Student: The target is the CRISPR-associated protein Csx16: MTTWLVTRHPGALAWLQSQGFREVRHVPHLDPKLVKPDDAVVGTLPLHLAAEVCGKGARFLGLSIDVPAELRGRELTSDELVQLGARLEQYEVQTAPANERPGGAGLDESPGSQDATSRWSDE

The starting binder is this nanobody: QVQLVESGGALVQPGGSLRLSCAASGFTVSGLQSRWYRQAPGKEREWVAGMGLSGSNISYEDSVKGRFTISRDDARNTVYLQMNSLKPEDTAVYYCNVSDVGEYWGQGTQVTVSS

Structure prediction before any mutation:
Amino acid sequence: MTTWLVTRHPGALAWLQSQGFREVRHVPHLDPKLVKPDDAVVGTLPLHLAAEVCGKGARFLGLSIDVPAELRGRELTSDELVQLGARLEQYEVQTAPANERPGGAGLDESPGSQDATSRWSDE
Amino acid sequence: QVQLVESGGALVQPGGSLRLSCAASGFTVSGLQSRWYRQAPGKEREWVAGMGLSGSNISYEDSVKGRFTISRDDARNTVYLQMNSLKPEDTAVYYCNVSDVGEYWGQGTQVTVSS
Repeated sequence: MTTWLVTRHPGALAWLQSQGFREVRHVPHLDPKLVKPDDAVVGTLPLHLAAEVCGKGARFLGLSIDVPAELRGRELTSDELVQLGARLEQYEVQTAPANERPGGAGLDESPGSQDATSRWSDE
Repeated sequence: QVQLVESGGALVQPGGSLRLSCAASGFTVSGLQSRWYRQAPGKEREWVAGMGLSGSNISYEDSVKGRFTISRDDARNTVYLQMNSLKPEDTAVYYCNVSDVGEYWGQGTQVTVSS
């Protein structure tokens, strides 16, 4: 049972650490292969990793902050995150089902003209 | 008041079946993540089964796959664990867990599988 704190930002890490989680491991980038069904993943993830984490049965808590446009891209302290309404929200993220038939007879367009992270990515 | 209450634990012979219930009051289990855990004497508590917020992303620990089924009845505000083909190794106290940002635990219900 591990709580993964996922962020590259020192202020977000400090804020997350102040939330009282136990059995904590911080990583700047999550390796989803290490996540077990009874784990929690807390912080920010690309959507495909969030879907993978949720699909394993792990709990996903997203860090939500109402950041004004003029502050975007700046490093924020933990105190600034509190002032901006930093909170955790539980999410369940899923990829849409792929529509593929055995035998290759469909009218389906090949996915090769799209972003490689779409229907053919298994992450 | 917020409560989770497990029930349905019993003494049963190998190969038998039980259905555990986890009834919530003071909050709604729909839209929350649900899990079952178990703890045998002298062992660490282990995860058994889980269900995502929408009732999807259902998963099981390898030793119970095909024998146990997690489900949820939103109208009764209750999470279930159907346990079939029970083995002596399934003997444990079973705990219900329901979570959002925080988490809620039941008191546990004893399942004993013995001849």

Where do they meet?

Tutor: All structures and outcomes here are computational estimates, not measurements. Numbering is sequential along each chain. The binder's CDR2 loop, through Leu53, Ser54, Ser56 and Asn57, gathers around target Glu92. Binder Gln33, Ser99 and Glu103 meet target Arg59, while binder Arg35, Tyr37 and Trp47 cover the target loop around Asp38.

Student: What happens with N57R and S99A?

Tutor: Predicted affinity is much lower. In the parent, meaning the best design so far, binder Asn57 hydrogen-bonds to target Glu92 and binder Ser99 rests against target Arg59. The variant has no reliable pose, so its new contacts are unknown.

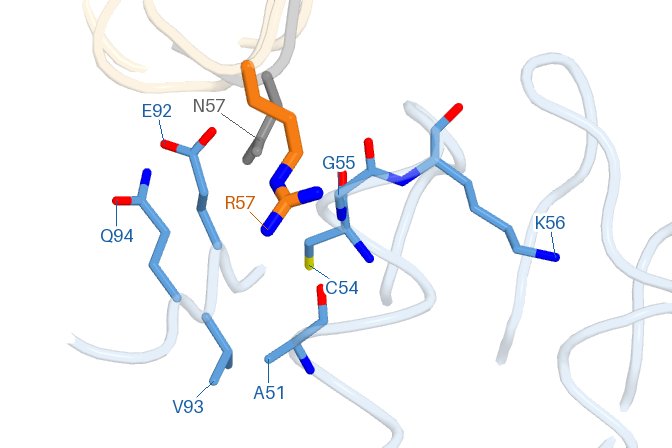
N57R is overlaid on the parent's pose near target Cys54, Glu92 and Gln94, with the old side chain gray, the new one orange and target residues blue. Only one of the repeated predictions is pictured each time, with dashes for its possible hydrogen bonds; a bond that most other predictions lack is treated as absent in the text.

Student: And L53V with S56G?

Tutor: That pair is computed to be strongly unfavorable. Binder Leu53 lies along target Gln90, Tyr91 and Glu92, and binder Ser56 hydrogen-bonds to target Glu92 and Gln94. Valine's shorter reach and the missing hydroxyl could both matter, though the variant's placement is uncertain.

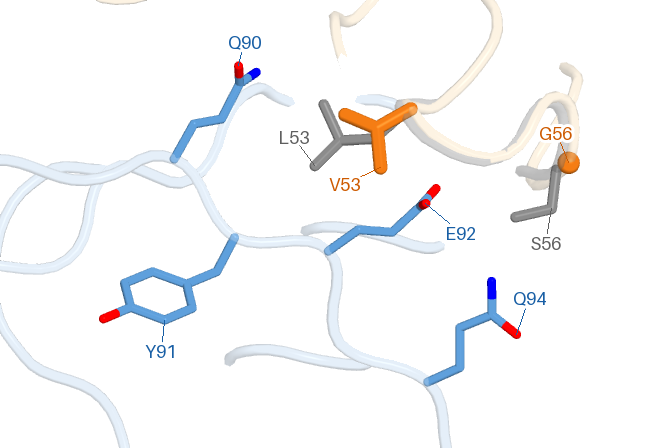
L53V and S56G are overlaid on the parent's pose beside target Gln90, Tyr91, Glu92 and Gln94.

Student: What about S54K and N57L?

Tutor: They give much lower predicted affinity. Both original side chains hydrogen-bond to target Glu92. Leucine cannot, and lysine may be too long despite its complementary charge, but no dependable pose confirms this.

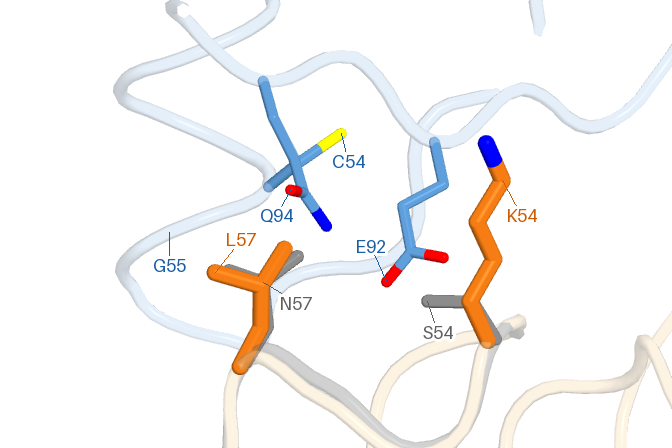
S54K and N57L appear on the parent's pose near target Cys54, Glu92 and Gln94.

Student: How does L53F with G102F fare?

Tutor: Predicted affinity is lower. Aromatic rings replace binder Leu53, which already fits against the target, and Gly102, which only grazes target Arg59. Crowding is possible, although the variant cannot be placed with confidence.

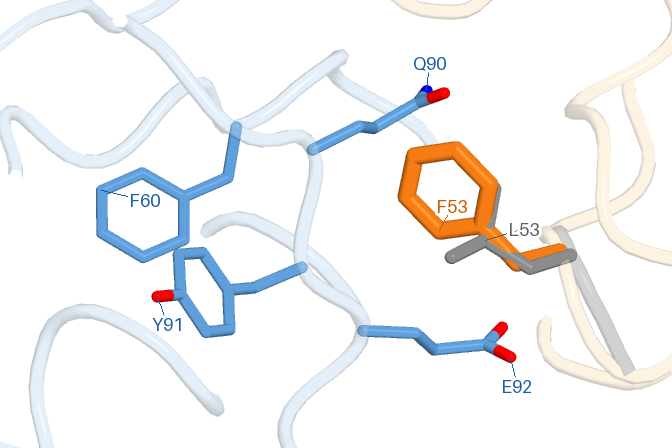
L53F appears on the parent's pose beside target Gln90, Tyr91 and Glu92.

Student: And Q33R with D100T?

Tutor: This variant is computed to be very unfavorable. Binder Gln33 hydrogen-bonds to the target's Gln90 and Gly57 backbone and leans on its Arg59, while binder Asp100 makes little contact. The new geometry is uncertain, but added positive charge might repel that target arginine.

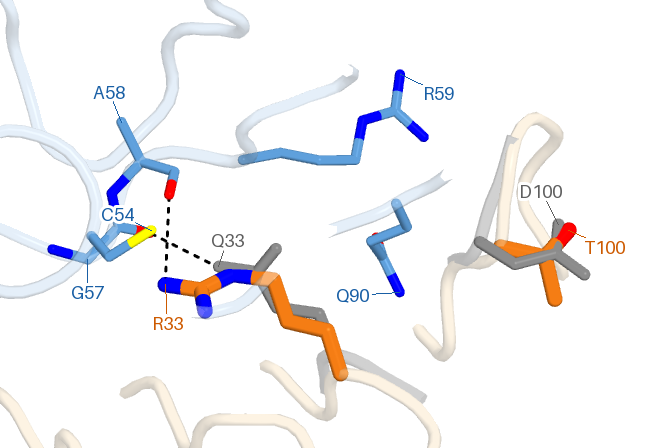
Q33R and D100T are shown with target Gly57, Arg59 and Gln90.

Student: What do G52K and D100Y do?

Tutor: Predicted affinity is far lower. Binder Gly52 only brushes target Glu92, as binder Asp100 does target Arg59, Leu61 and Gln90. Such light contacts do not explain the loss, and no trustworthy pose emerges.

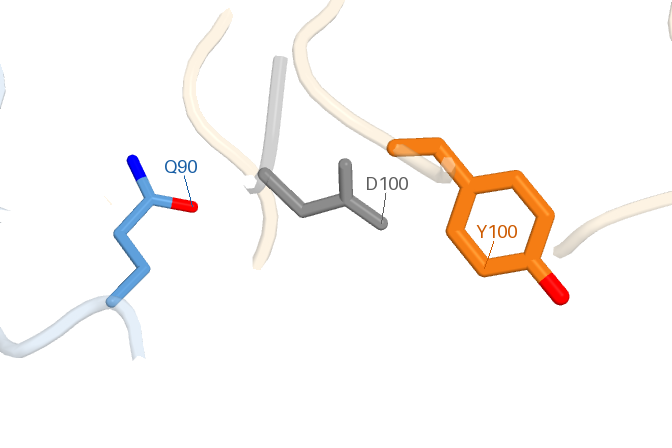
D100Y is overlaid on the parent's pose beside target Gln90.

Student: What about S54R with N57G?

Tutor: These swaps are computed to be strongly unfavorable. They remove two short side chains that hydrogen-bond to target Glu92, and glycine may also loosen the loop. Any replacement contacts are unresolved.

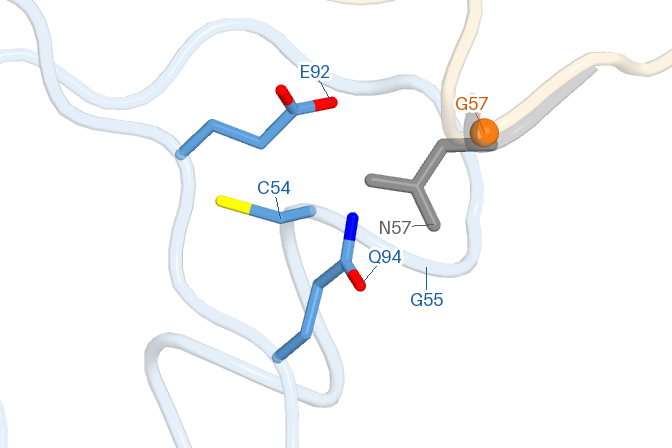
N57G appears on the parent's pose near target Cys54, Gly55 and Glu92.

Student: And R35H with S99D?

Tutor: The variant has much lower predicted affinity. Binder Arg35 hydrogen-bonds to the target backbone at Pro37, Asp39 and Gly57, a span histidine probably cannot cover. Aspartate at binder position 99 might seem suited to target Arg59, but the pose is unsettled and the swaps cannot be judged separately.

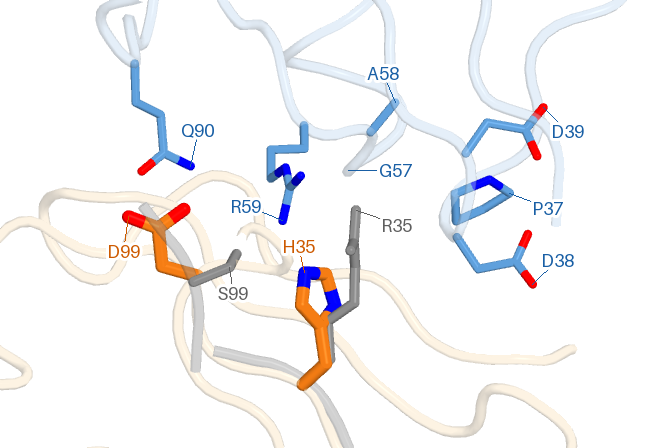
R35H and S99D are overlaid on the parent's pose near target Pro37, Asp38 and Arg59.

Student: How about R35Q and S56R?

Tutor: Predicted affinity is again far lower. Glutamine lacks arginine's reach and charge beside target Asp38, while S56R replaces a small partner of target Glu92 and Gln94 with a bulky one. With no reliable pose, either is a plausible cause.

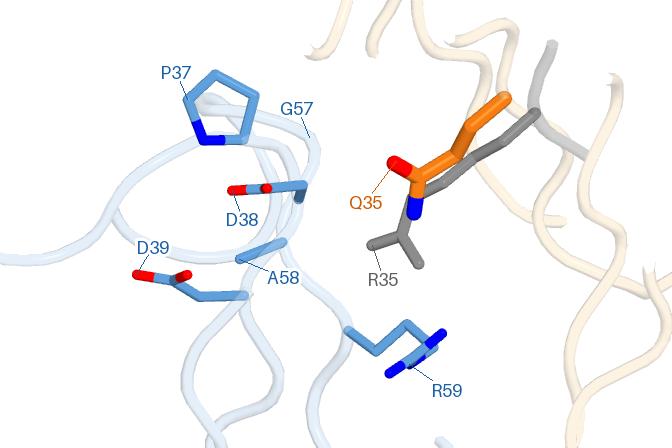
R35Q is shown with target Pro37, Asp38, Asp39 and Gly57.

Student: What if S54R and N57R come together?

Tutor: The combination is computed to be unfavorable, so the starting design remains the parent. Two arginines replace short hydrogen-bond partners of target Glu92 without yielding a convincing pose. Opposite charge alone seems insufficient here.

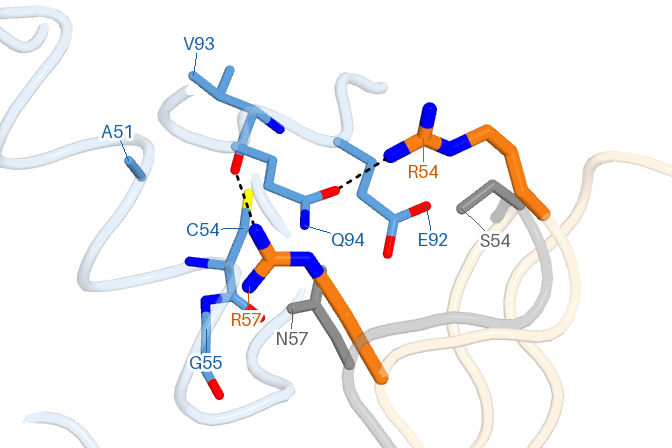
S54R and N57R are shown near target Cys54, Glu92 and Gln94.

Student: And Q33T with L53M?

Tutor: Predicted affinity is higher, and this variant becomes the parent. Binder Thr33 keeps its contact with target Arg59 and hydrogen bond to Gln90, but gives up the target's Gly57 backbone. Binder Met53 preserves leucine's packing along target Gln90 to Glu92 and the backbone hydrogen bond to Glu92. Elsewhere, binder Ser56 loses its bond to target Gln94, and binder Arg35 comes near the like-charged target Arg59. These contacts do not explain the gain, though flexible methionine may fit better.

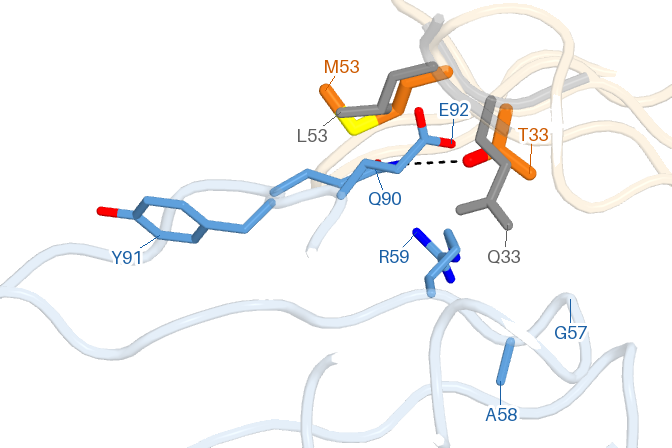
Q33T and L53M are shown with target Arg59, Gln90, Tyr91 and Glu92.

Student: What do G52S and G102R do?

Tutor: They are computed to be favorable, and both carry forward. Binder Ser52 adds a hydrogen bond to target Glu92, which glycine hardly reaches, while binder Arg102 makes no lasting contact. Binder Asn57 leaves target Cys54 and Glu92 for the Gly55 backbone. Binder Ser99 gains a hydrogen bond to target Arg59, and binder Trp105 meets target Met1. The new hydroxyl is an appealing explanation, but the swaps come together.

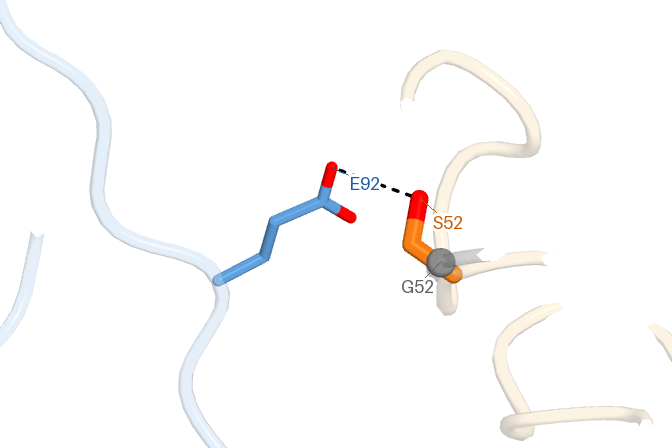
G52S is shown beside target Glu92.

Student: How about S54Q and N57H?

Tutor: Predicted affinity is much lower. Binder Gln54 keeps the backbone hydrogen bond to target Glu92, but its side chain merely rests there, where serine's forms a second bond. Binder His57 retains the bond to target Gly55 and adds packing against Gly55 and Lys56. Losing the serine hydroxyl may outweigh that packing.

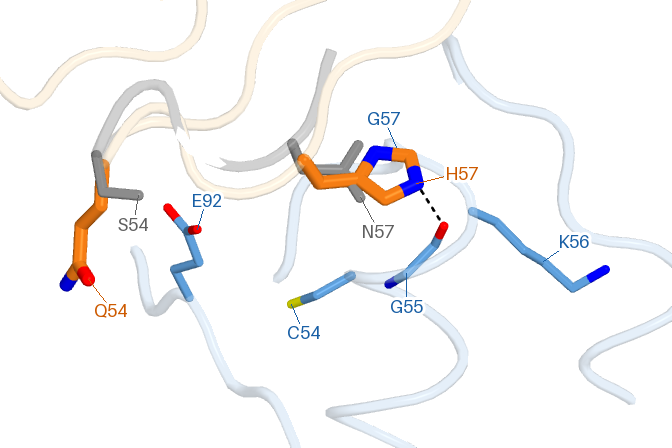
S54Q and N57H are shown with target Gly55, Lys56 and Glu92.

Student: And S52G with M53P?

Tutor: Predicted affinity is about the same, so the parent stays. Both binder positions lose their hydrogen bonds to target Glu92, proline having no backbone NH to donate. Pro53 still touches target Gln90 and Glu92, but not Tyr91. Among other shifts, binder Asn57 returns to target Cys54 and Glu92, which may compensate.

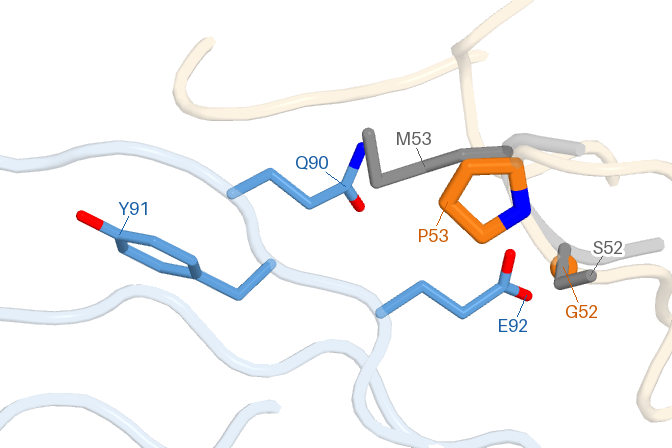
S52G and M53P are shown with target Gln90, Tyr91 and Glu92.

Student: What happens with L32M and N57I?

Tutor: This variant has higher predicted affinity and becomes the parent. Binder Ile57 trades asparagine's hydrogen bond to target Gly55 for packing against target Cys54, Gly55, Glu92 and Gln94. Binder Met32, like leucine, scarcely reaches target Gln90. Binder Asp100 now rests on that glutamine, while binder Glu103 loses its salt bridge to target Arg59. Isoleucine's broader nonpolar contact is the likelier contributor, though no variant isolates it.

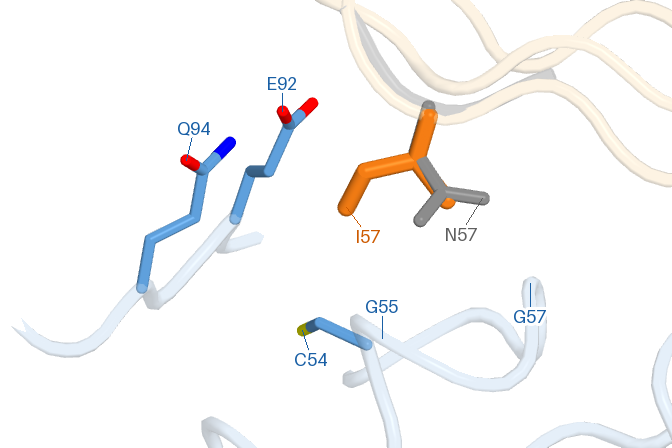
N57I is shown with target Cys54, Gly55, Glu92 and Gln94.

Student: And S56N with S99A?

Tutor: Predicted affinity is essentially unchanged, and neither swap is kept. In this parent, binder Ser56 hydrogen-bonds to both target Glu92 and Gln94, whereas Asn56 only skims Glu92. Binder Ala99 still lies against target Arg59 but loses serine's hydrogen bond. Those bonds appear dispensable in this setting.

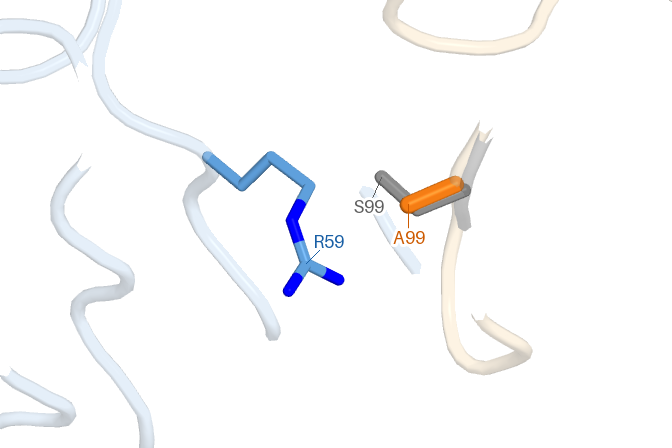
S99A is shown beside target Arg59.

Student: Which design is best overall?

Tutor: The one carrying L32M, Q33T, G52S, L53M, N57I and G102R. Its predicted affinity is much higher than the starting design's, and its interface is modelled with confidence: QVQLVESGGALVQPGGSLRLSCAASGFTVSGMTSRWYRQAPGKEREWVAGMSMSGSIISYEDSVKGRFTISRDDARNTVYLQMNSLKPEDTAVYYCNVSDVREYWGQGTQVTVSS

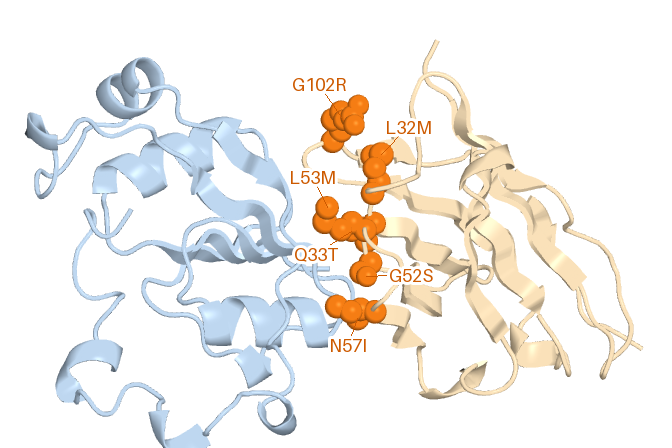
The whole final complex shows the target in pale blue and the binder in pale orange, with side chains that differ from the start as orange spheres.

Student: So what does this target want from a binder?

Tutor: The predictions favor small hydrogen-bond donors around target Glu92, especially binder Ser54, with Ser52 and Ser56 apparently more replaceable. Beside them, they favor nonpolar packing: binder Met53 along target Gln90 to Glu92, and binder Ile57 against target Cys54 and Gly55. Compact side chains at binder positions 33 and 99 suit target Arg59. Binder Arg35 supplies a long reach to the target backbone at Pro37 and Gly57, while the aromatic binder residues Tyr37 and Trp47 cover target Asp38.

The predictions argue against shortening binder Arg35, enlarging Ser54, or placing arginine at position 33. Every variant that puts lysine or arginine into CDR2 is also computed to be unfavorable, despite the nearby target glutamate. Because all the swaps come in pairs, these preferences for individual positions remain inferences.